Scientist: The target is fructose-1-phosphate phosphatase YqaB from Planctomycetota.

Target sequence: MDASLHSKENLNEGKERPAVIPDGLTFDAIIFDCDGTLGDSMPMHYVAWVETLTPYGAFMSEDEFYAMGGWPTKIVAQTMLDRFDIKTDLAAMVKHKEKLFVQKLSEVPPVPQVVEVVHYYHGKIPLAVATGGLPEVCLGVLKSIGLSPKLFNTIVTCEDVQSHKPEPEIFLEAARRLNVPPDRCIVFEDVDPGIEAARRAGMTSVDVRTFYTPRRIT

Starting minibinder: MSPAALARNRRIYERFARLAAEAYRAGMVSRETAERNLEQLAGEFLPSASPREIREIVRAARRLLD

The predicted pose of the binder on its target:
């Protein structure tokens, strides 16, 4: 018996934990992605893309948007610039798209099953957010879905790391801040690059897509 | 799609139509490009609308180019 775990363990003993966590899985911390995992922000991202592209006469279907799921925003933007032969500043386009998305943050609904996990484990084990997005985007999603940032021991964003999913850095940094070994962390994620990043970090992942389908606008 | 979702999507489409018209008036796109974009957007965002309804909605949006 490890006395160092006195106040933050026993999570699996006699408790009715959320059903989305596989039976028999043991862990000492949970790390959550934000977009598509805590909040279903994908429809708002899609609308922001269409708003960004319409002044250029360009078009993106919702199917095309989801086919690029998990791609860095810059790469999606470059793909659209190339496809439509648009001559504009890539960084400015990305910034404009993110500004339009931020204007829609209040419309982001929760992923109820994941929000349940946050509330169940808050105060029982360390919780972290690890997002490829900007801090203000993450905080806006949390506000929209009714979660205080104080529910999480740490929030790691794209500004805190040098490499991005599928590289494991963001999850390893979260585990480091929580002072929990990677093999004792589980990750909630909703896209293939994030699932692969968790695997590379030595962490078990819970794929949100197994229990939640993103809402489509179209 | 539900009546509420369709109403939301019509509002979204109308906003896109205004953006396309502004781009046309600013000389960013040709009239033909703006018209094609208005048709693509209607087909994408109003999938439950009948072909007749889509034609009427697009016709109204095209007047913004005038």
């Amino acid at each position: 018996m490890d006395a160092s775990l006195h106040s933050k363990e026993n999570l699996n003993e006699g408790k009715e934990r959320p059903a989305v966590i596989p039976d028999g899985l043991t862990f000492d911390a949970i790390i959550f992605d934000c977009d598509g995992t805590l909040g279903d922000s994908m429809p708002m991202h899609y609308v922001a893309w269409v708003e960004t592209l319409t002044p250029y006469g360009a078009f993106m279907s919702e199917d095309e948007f989801y086919a690029m799921g998990g791609w860095p925003t810059k790469i999606v933007a470059q793909t659209m610039l190339d496809r439509f032969d648009i001559k504009t500043d890539l960084a400015a386009m990305v910034k404009h798209k993110e500004k339009l998305f931020v204007q829609k943050l209040s419309e982001v609904p929760p992923v109820p099953q994941v929000v349940e996990v946050v509330h169940y484990y808050h105060g029982k084990i360390p919780l972290a957010v690890a997002t490829g997005g900007l801090p203000e985007v993450c905080l806006g999603v949390l506000k929209s879905i009714g979660l205080s940032p104080k529910l999480f021991n740490t929030i790691v964003t794209c500004e805190d790391v040098q490499s991005h999913k599928p590289e494991p850095e963001i999850f390893l940094e979260a585990a480091r801040r929580l002072n929990v070994p990677p093999d004792r962390c589980i990750v909630f994620e909703d896209v293939d690059p994030g699932i692969e990043a968790a695997r590379r970090a030595g962490m078990t992942s819970v794929d949100v897509r197994t229990f939640y389908t993103p809402r489509r606008i179209t | 799609m539900s009546p509420a979702a369709l109403a939301r999507n019509r509002r979204i489409y109308e906003r896109f139509a205004r953006l396309a018209a502004e781009a046309y008036r600013a000389g960013m796109v040709s009239r033909e490009t703006a018209e094609r974009n208005l048709e693509q957007l209607a087909g994408e965002f109003l999938p439950s609308a009948s072909p007749r309804e889509i034609r009427e909605i697009v016709r109204a949006a095209r007047r913004l180019l005038d």

Every structure and binding outcome here is a computed prediction, not a measurement.

Is the binder's E44H variant predicted to strengthen or weaken binding to the target?

Colleague: Predicted to weaken it greatly. Binder Glu44, in helix 2, lies against target Phe59, Ser61 and Thr218, and hydrogen-bonds to Thr218 and the Glu62 backbone. With histidine there is no reliable bound arrangement, perhaps because its ring cannot reproduce the carboxylate's bonds. The starting design remains the template, the best design so far, on which each round builds.

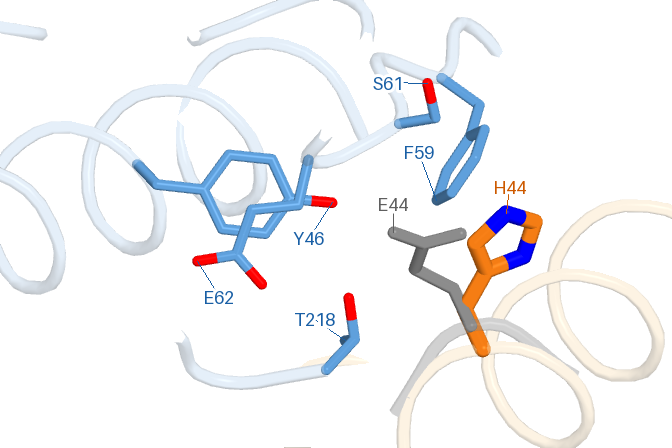
E44H, with the old side chain in gray, the new one in orange, and target Tyr46, Phe59, Ser61, Glu62 and Thr218 in blue. These views use one predicted model apiece and draw its polar contacts as dashes; a bond that most other predictions lack is treated as absent in the text.

Scientist: Would E44I help or hurt the interaction?

Colleague: Hurt, and badly, by prediction. Isoleucine's side chain cannot accept hydrogen bonds as glutamate's does, which may be why this variant finds no convincing place on the target.

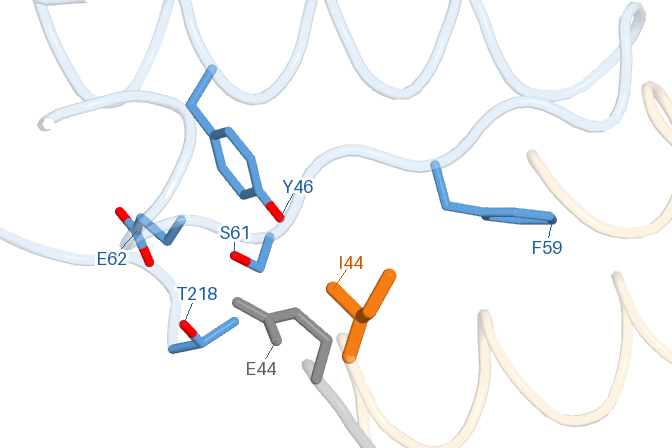
E44I beside target Tyr46, Phe59, Ser61, Glu62 and Thr218.

Scientist: Does the N37R variant hold on more tightly?

Colleague: Seemingly not; its predicted grip loosens sharply. Binder Asn37, in helix 2, rests on target Gly57 and hydrogen-bonds to the Ala58 backbone. Arginine leaves the docking uncertain. A short amide probably suits this close approach to the target's loop better than a long, charged chain.

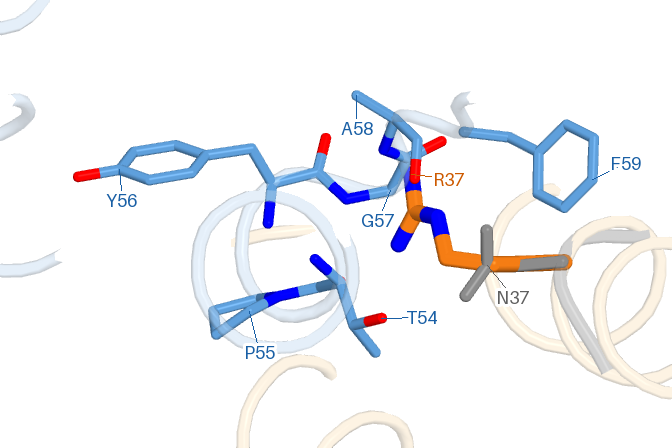
N37R laid onto the template's pose, near target Gly57, Ala58 and Phe59.

Scientist: Will E44T let the binder engage the target more strongly?

Colleague: No, it is expected to engage far less strongly, and no dependable complex emerges. Threonine can hydrogen-bond, but it is uncharged and may be too short to reach glutamate's partners.

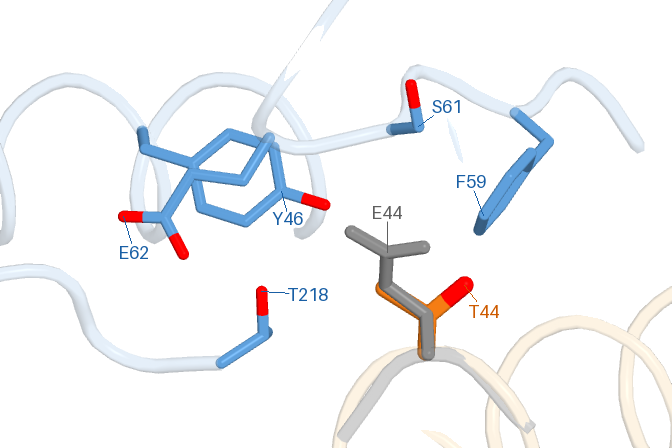
E44T laid onto the template's pose, near target Ser61, Glu62 and Thr218.

Scientist: Would the binder bind better or worse after A20T?

Colleague: Much worse, according to the prediction. Binder position 20, in helix 1, only grazes target Thr54 with either residue. Elsewhere, binder Glu44 gains a hydrogen bond to target Tyr46, while binder Phe16 and Met28 come away from target Val47 and Tyr56, respectively. Threonine branches near the backbone and suits helices less than alanine, so it may disturb the surrounding fit.

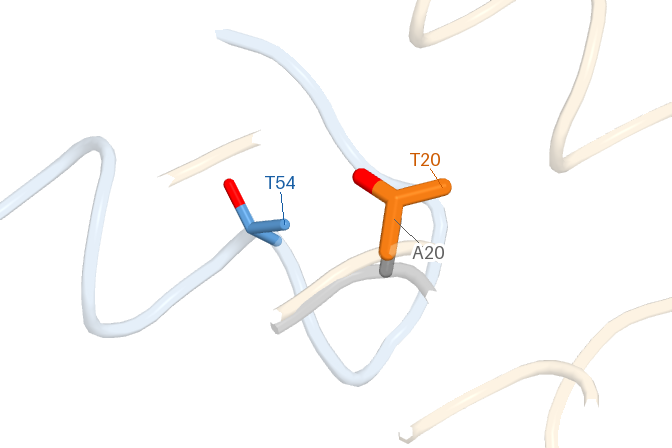
A20T beside target Thr54.

Scientist: Would R8W make a stronger or a weaker candidate?

Colleague: Far weaker, as modelled. Binder Arg8, in helix 1, hydrogen-bonds to the backbone of target Ile217, near the chain's end. With tryptophan, the binder cannot be placed with confidence. A rigid ring may be unable to reach the backbone as flexible arginine does.

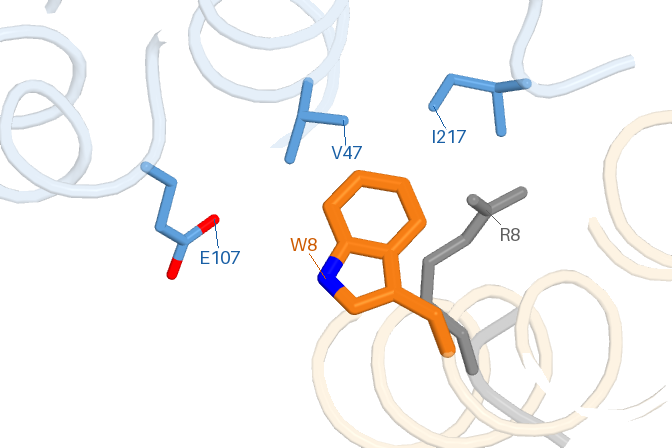
R8W with target Val47, Glu107 and Ile217.

Scientist: Is A20I predicted to strengthen or weaken binding?

Colleague: Predicted to weaken it. Isoleucine presses against target Thr54, which alanine only brushes, and binder Asn37 gains a hydrogen bond to the backbone of target Gly57. However, binder Arg8 loses its bond to target Ile217. As with threonine, extra bulk here seems to cost contacts elsewhere.

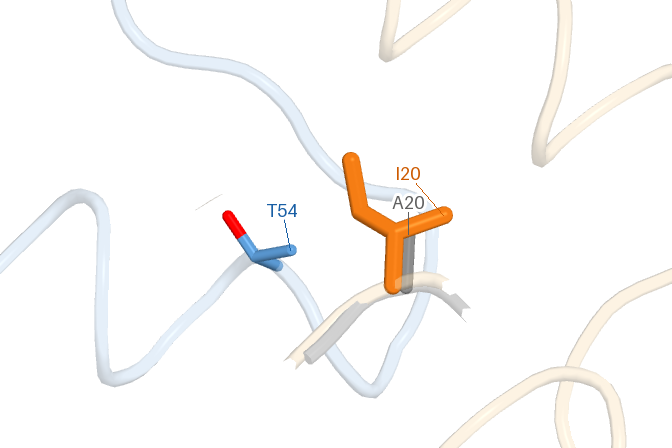
A20I beside target Thr54.

Scientist: Would M28Y help or hurt the interaction?

Colleague: It is expected to hurt considerably. Met28, in the binder's loop between helices 1 and 2, nestles against target Pro55 and Tyr56. Tyrosine gives no trustworthy binding mode, possibly because methionine can bend around those rings where a stiff aromatic cannot.

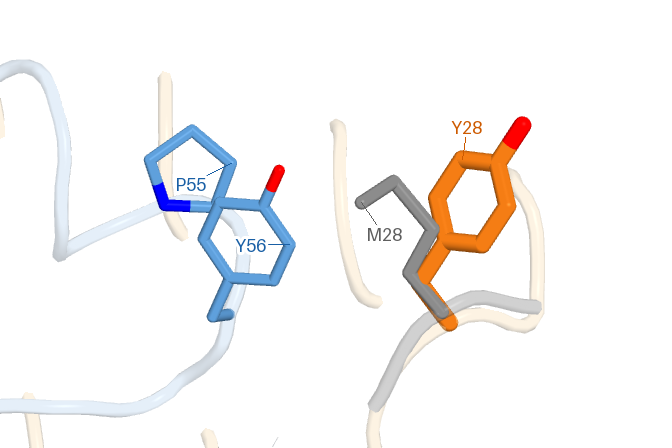
M28Y with target Pro55 and Tyr56.

Scientist: Does the L41Y variant hold the target more tightly?

Colleague: Seemingly not; its computed grip is much looser. Binder Leu41, in helix 2, touches target Phe59. Tyrosine keeps that contact, reaches target Val50 and hydrogen-bonds to the Met60 backbone. Binder Asn9, Phe16 and Asn37 also gain interactions with target Ile217, Thr54 and Gly57, respectively. But binder Phe16 loses target Val47 and Glu51, and binder Met28 loses target Tyr56. The larger ring may shift the interface at a cost that outweighs the gains.

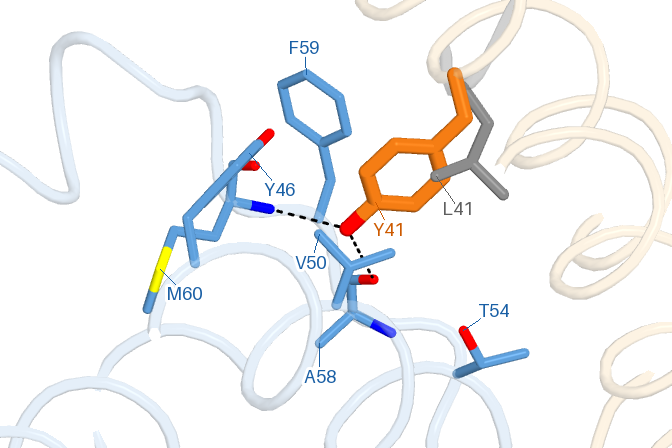
L41Y with target Val50, Phe59, Met60 and their neighbours.

Scientist: Will Q40Y let the binder engage more strongly?

Colleague: Yes, more strongly, by prediction. At binder position 40, in helix 2, both residues lie against target Phe59, but tyrosine plausibly offers that ring a broader, less polar face. Binder Leu41 switches from target Phe59 to Val50, while binder Glu44 and Val29 lose their packing against target Phe59 and Tyr56, respectively. The Q40Y variant becomes the template.

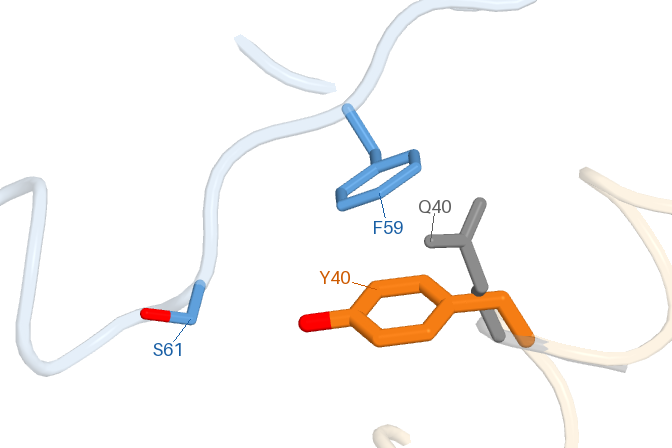
Q40Y with target Phe59 and Ser61.

Scientist: On this template, would binding be better or worse after N37R?

Colleague: Far worse again, in the prediction. Binder Asn37 still meets target Gly57 and the Ala58 backbone in the template, and arginine again leaves no credible complex. That spot appears to need a compact residue in both backgrounds.

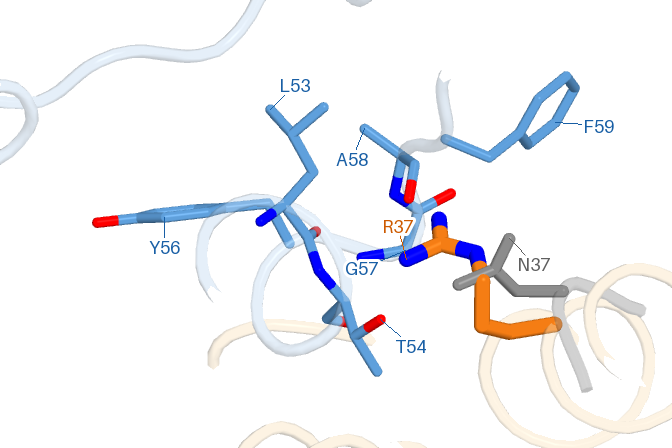
N37R laid onto the Q40Y template's pose, near target Gly57, Ala58 and Phe59.

Scientist: Would the E44R variant be a stronger or a weaker candidate?

Colleague: Much weaker, the prediction suggests, with no settled position on the target. In this template binder Glu44 only skims target Ser61 and Thr218, so its contacts don't explain so large a drop. The reversed charge or added length might matter.

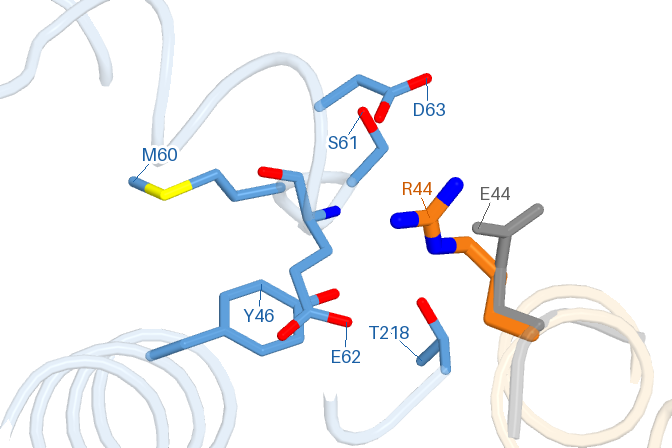
E44R laid onto the template's pose, near target Ser61, Glu62, Asp63 and Thr218.

Scientist: Is F45L predicted to strengthen or weaken binding?

Colleague: Predicted to weaken it severely. Binder Phe45, in helix 2, bridges target Tyr46 and Val50 on a helix and Ile217 and Thr218 on the tail. With leucine the docking becomes doubtful; it is probably too small to span both surfaces.

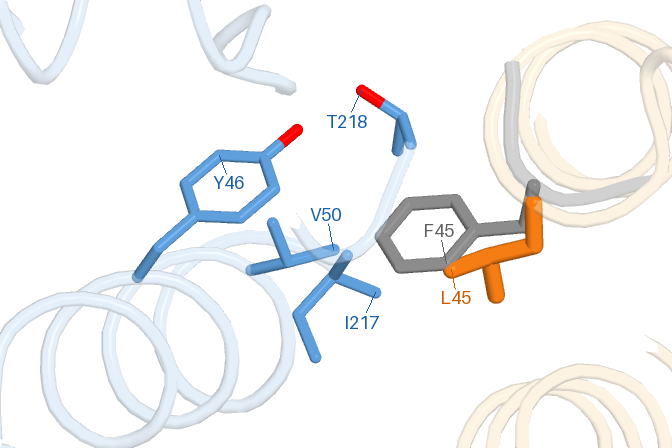
F45L laid onto the template's pose, among target Tyr46, Val50, Ile217 and Thr218.

Scientist: Would A23I help or hurt?

Colleague: Hurt a great deal, as computed. Binder Ala23, in helix 1, sets its methyl group against target Pro55. Isoleucine yields no reliable complex, which suggests there is little room for a branched side chain.

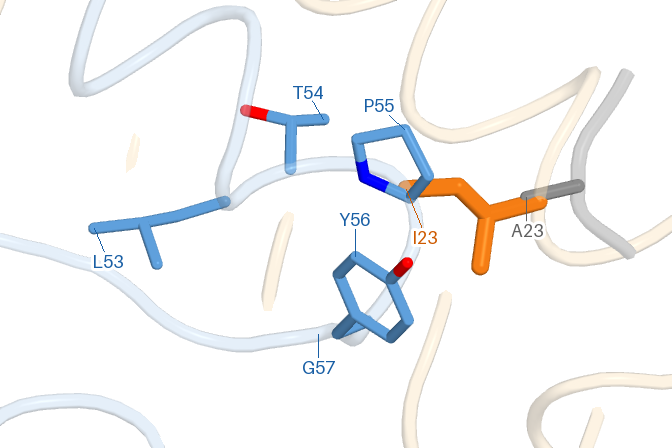
A23I laid onto the template's pose, near target Thr54, Pro55 and Tyr56.

Scientist: Does the F16L variant hold on more tightly?

Colleague: Seemingly yes, its predicted grip tightens. Binder Phe16, in helix 1, covers target Val47, Val50 and Glu51. Leucine keeps Val50 and Glu51 and trades Val47 for Thr54. Binder Arg8 now also leans on target Ile217, while binder Leu41 leaves target Val50. A smaller hydrophobic side chain may seat more comfortably against this target helix. The mutation joins Q40Y in the template.

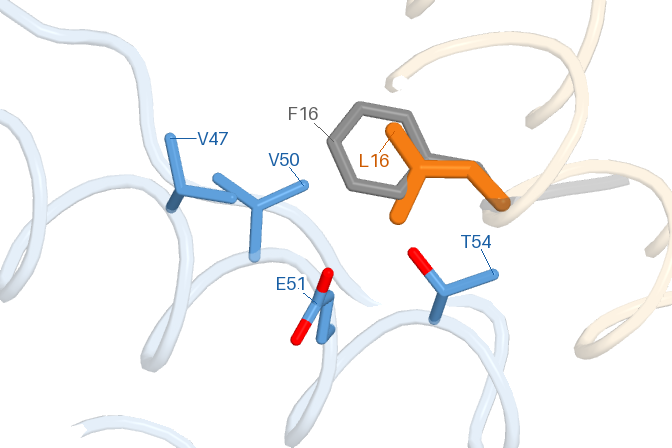
F16L with target Val47, Val50, Glu51 and Thr54.

Scientist: Which design comes out best overall?

Colleague: F16L/Q40Y, which has a confidently modelled interface and is predicted to bind far better than the starting design.

Final sequence: MSPAALARNRRIYERLARLAAEAYRAGMVSRETAERNLEYLAGEFLPSASPREIREIVRAARRLLD

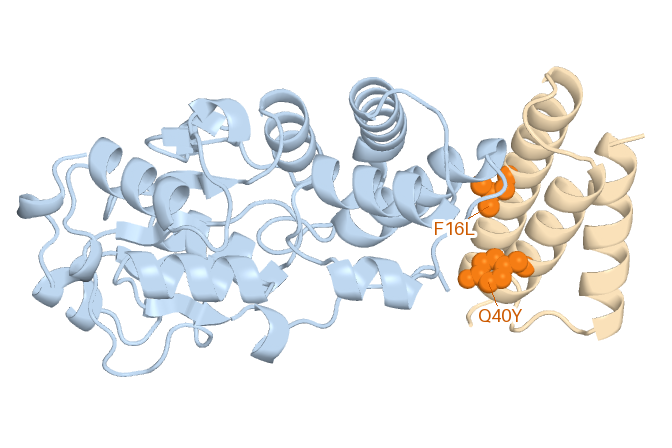
The final complex, with the target in pale blue, the binder in pale orange, and the F16L/Q40Y side chains as orange spheres.

Scientist: So what does this target want from a binder?

Colleague: The predictions favor hydrophobic side chains sized to their sites: binder Leu16 against target Val50, Glu51 and Thr54, aromatic Tyr40 against target Phe59, and Phe45 between the target's helix and tail. Binder Ile12 and Leu19 extend that surface over target Val47 and Glu51, while small Ala23, flexible Met28 and Val29 cover target Pro55 and Tyr56.

They also favor keeping the polar anchors. Binder Arg8 and Asn9 bond to the backbone of target Ile217, and binder Asn37 to that of target Ala58. Binder Arg15 forms a salt bridge with target Glu51, though no round tests Arg15 or Asn9. Binder Glu44 is worth keeping despite its faint final contact, since every replacement tried fares far worse.

In the binder, the predictions disfavor branched residues in place of Ala20 or Ala23, large aromatics at 8, 28 or 41, arginine at 37, and shrinking Phe45 to leucine. Added contacts at one position are a poor guide unless the rest of the interface still fits.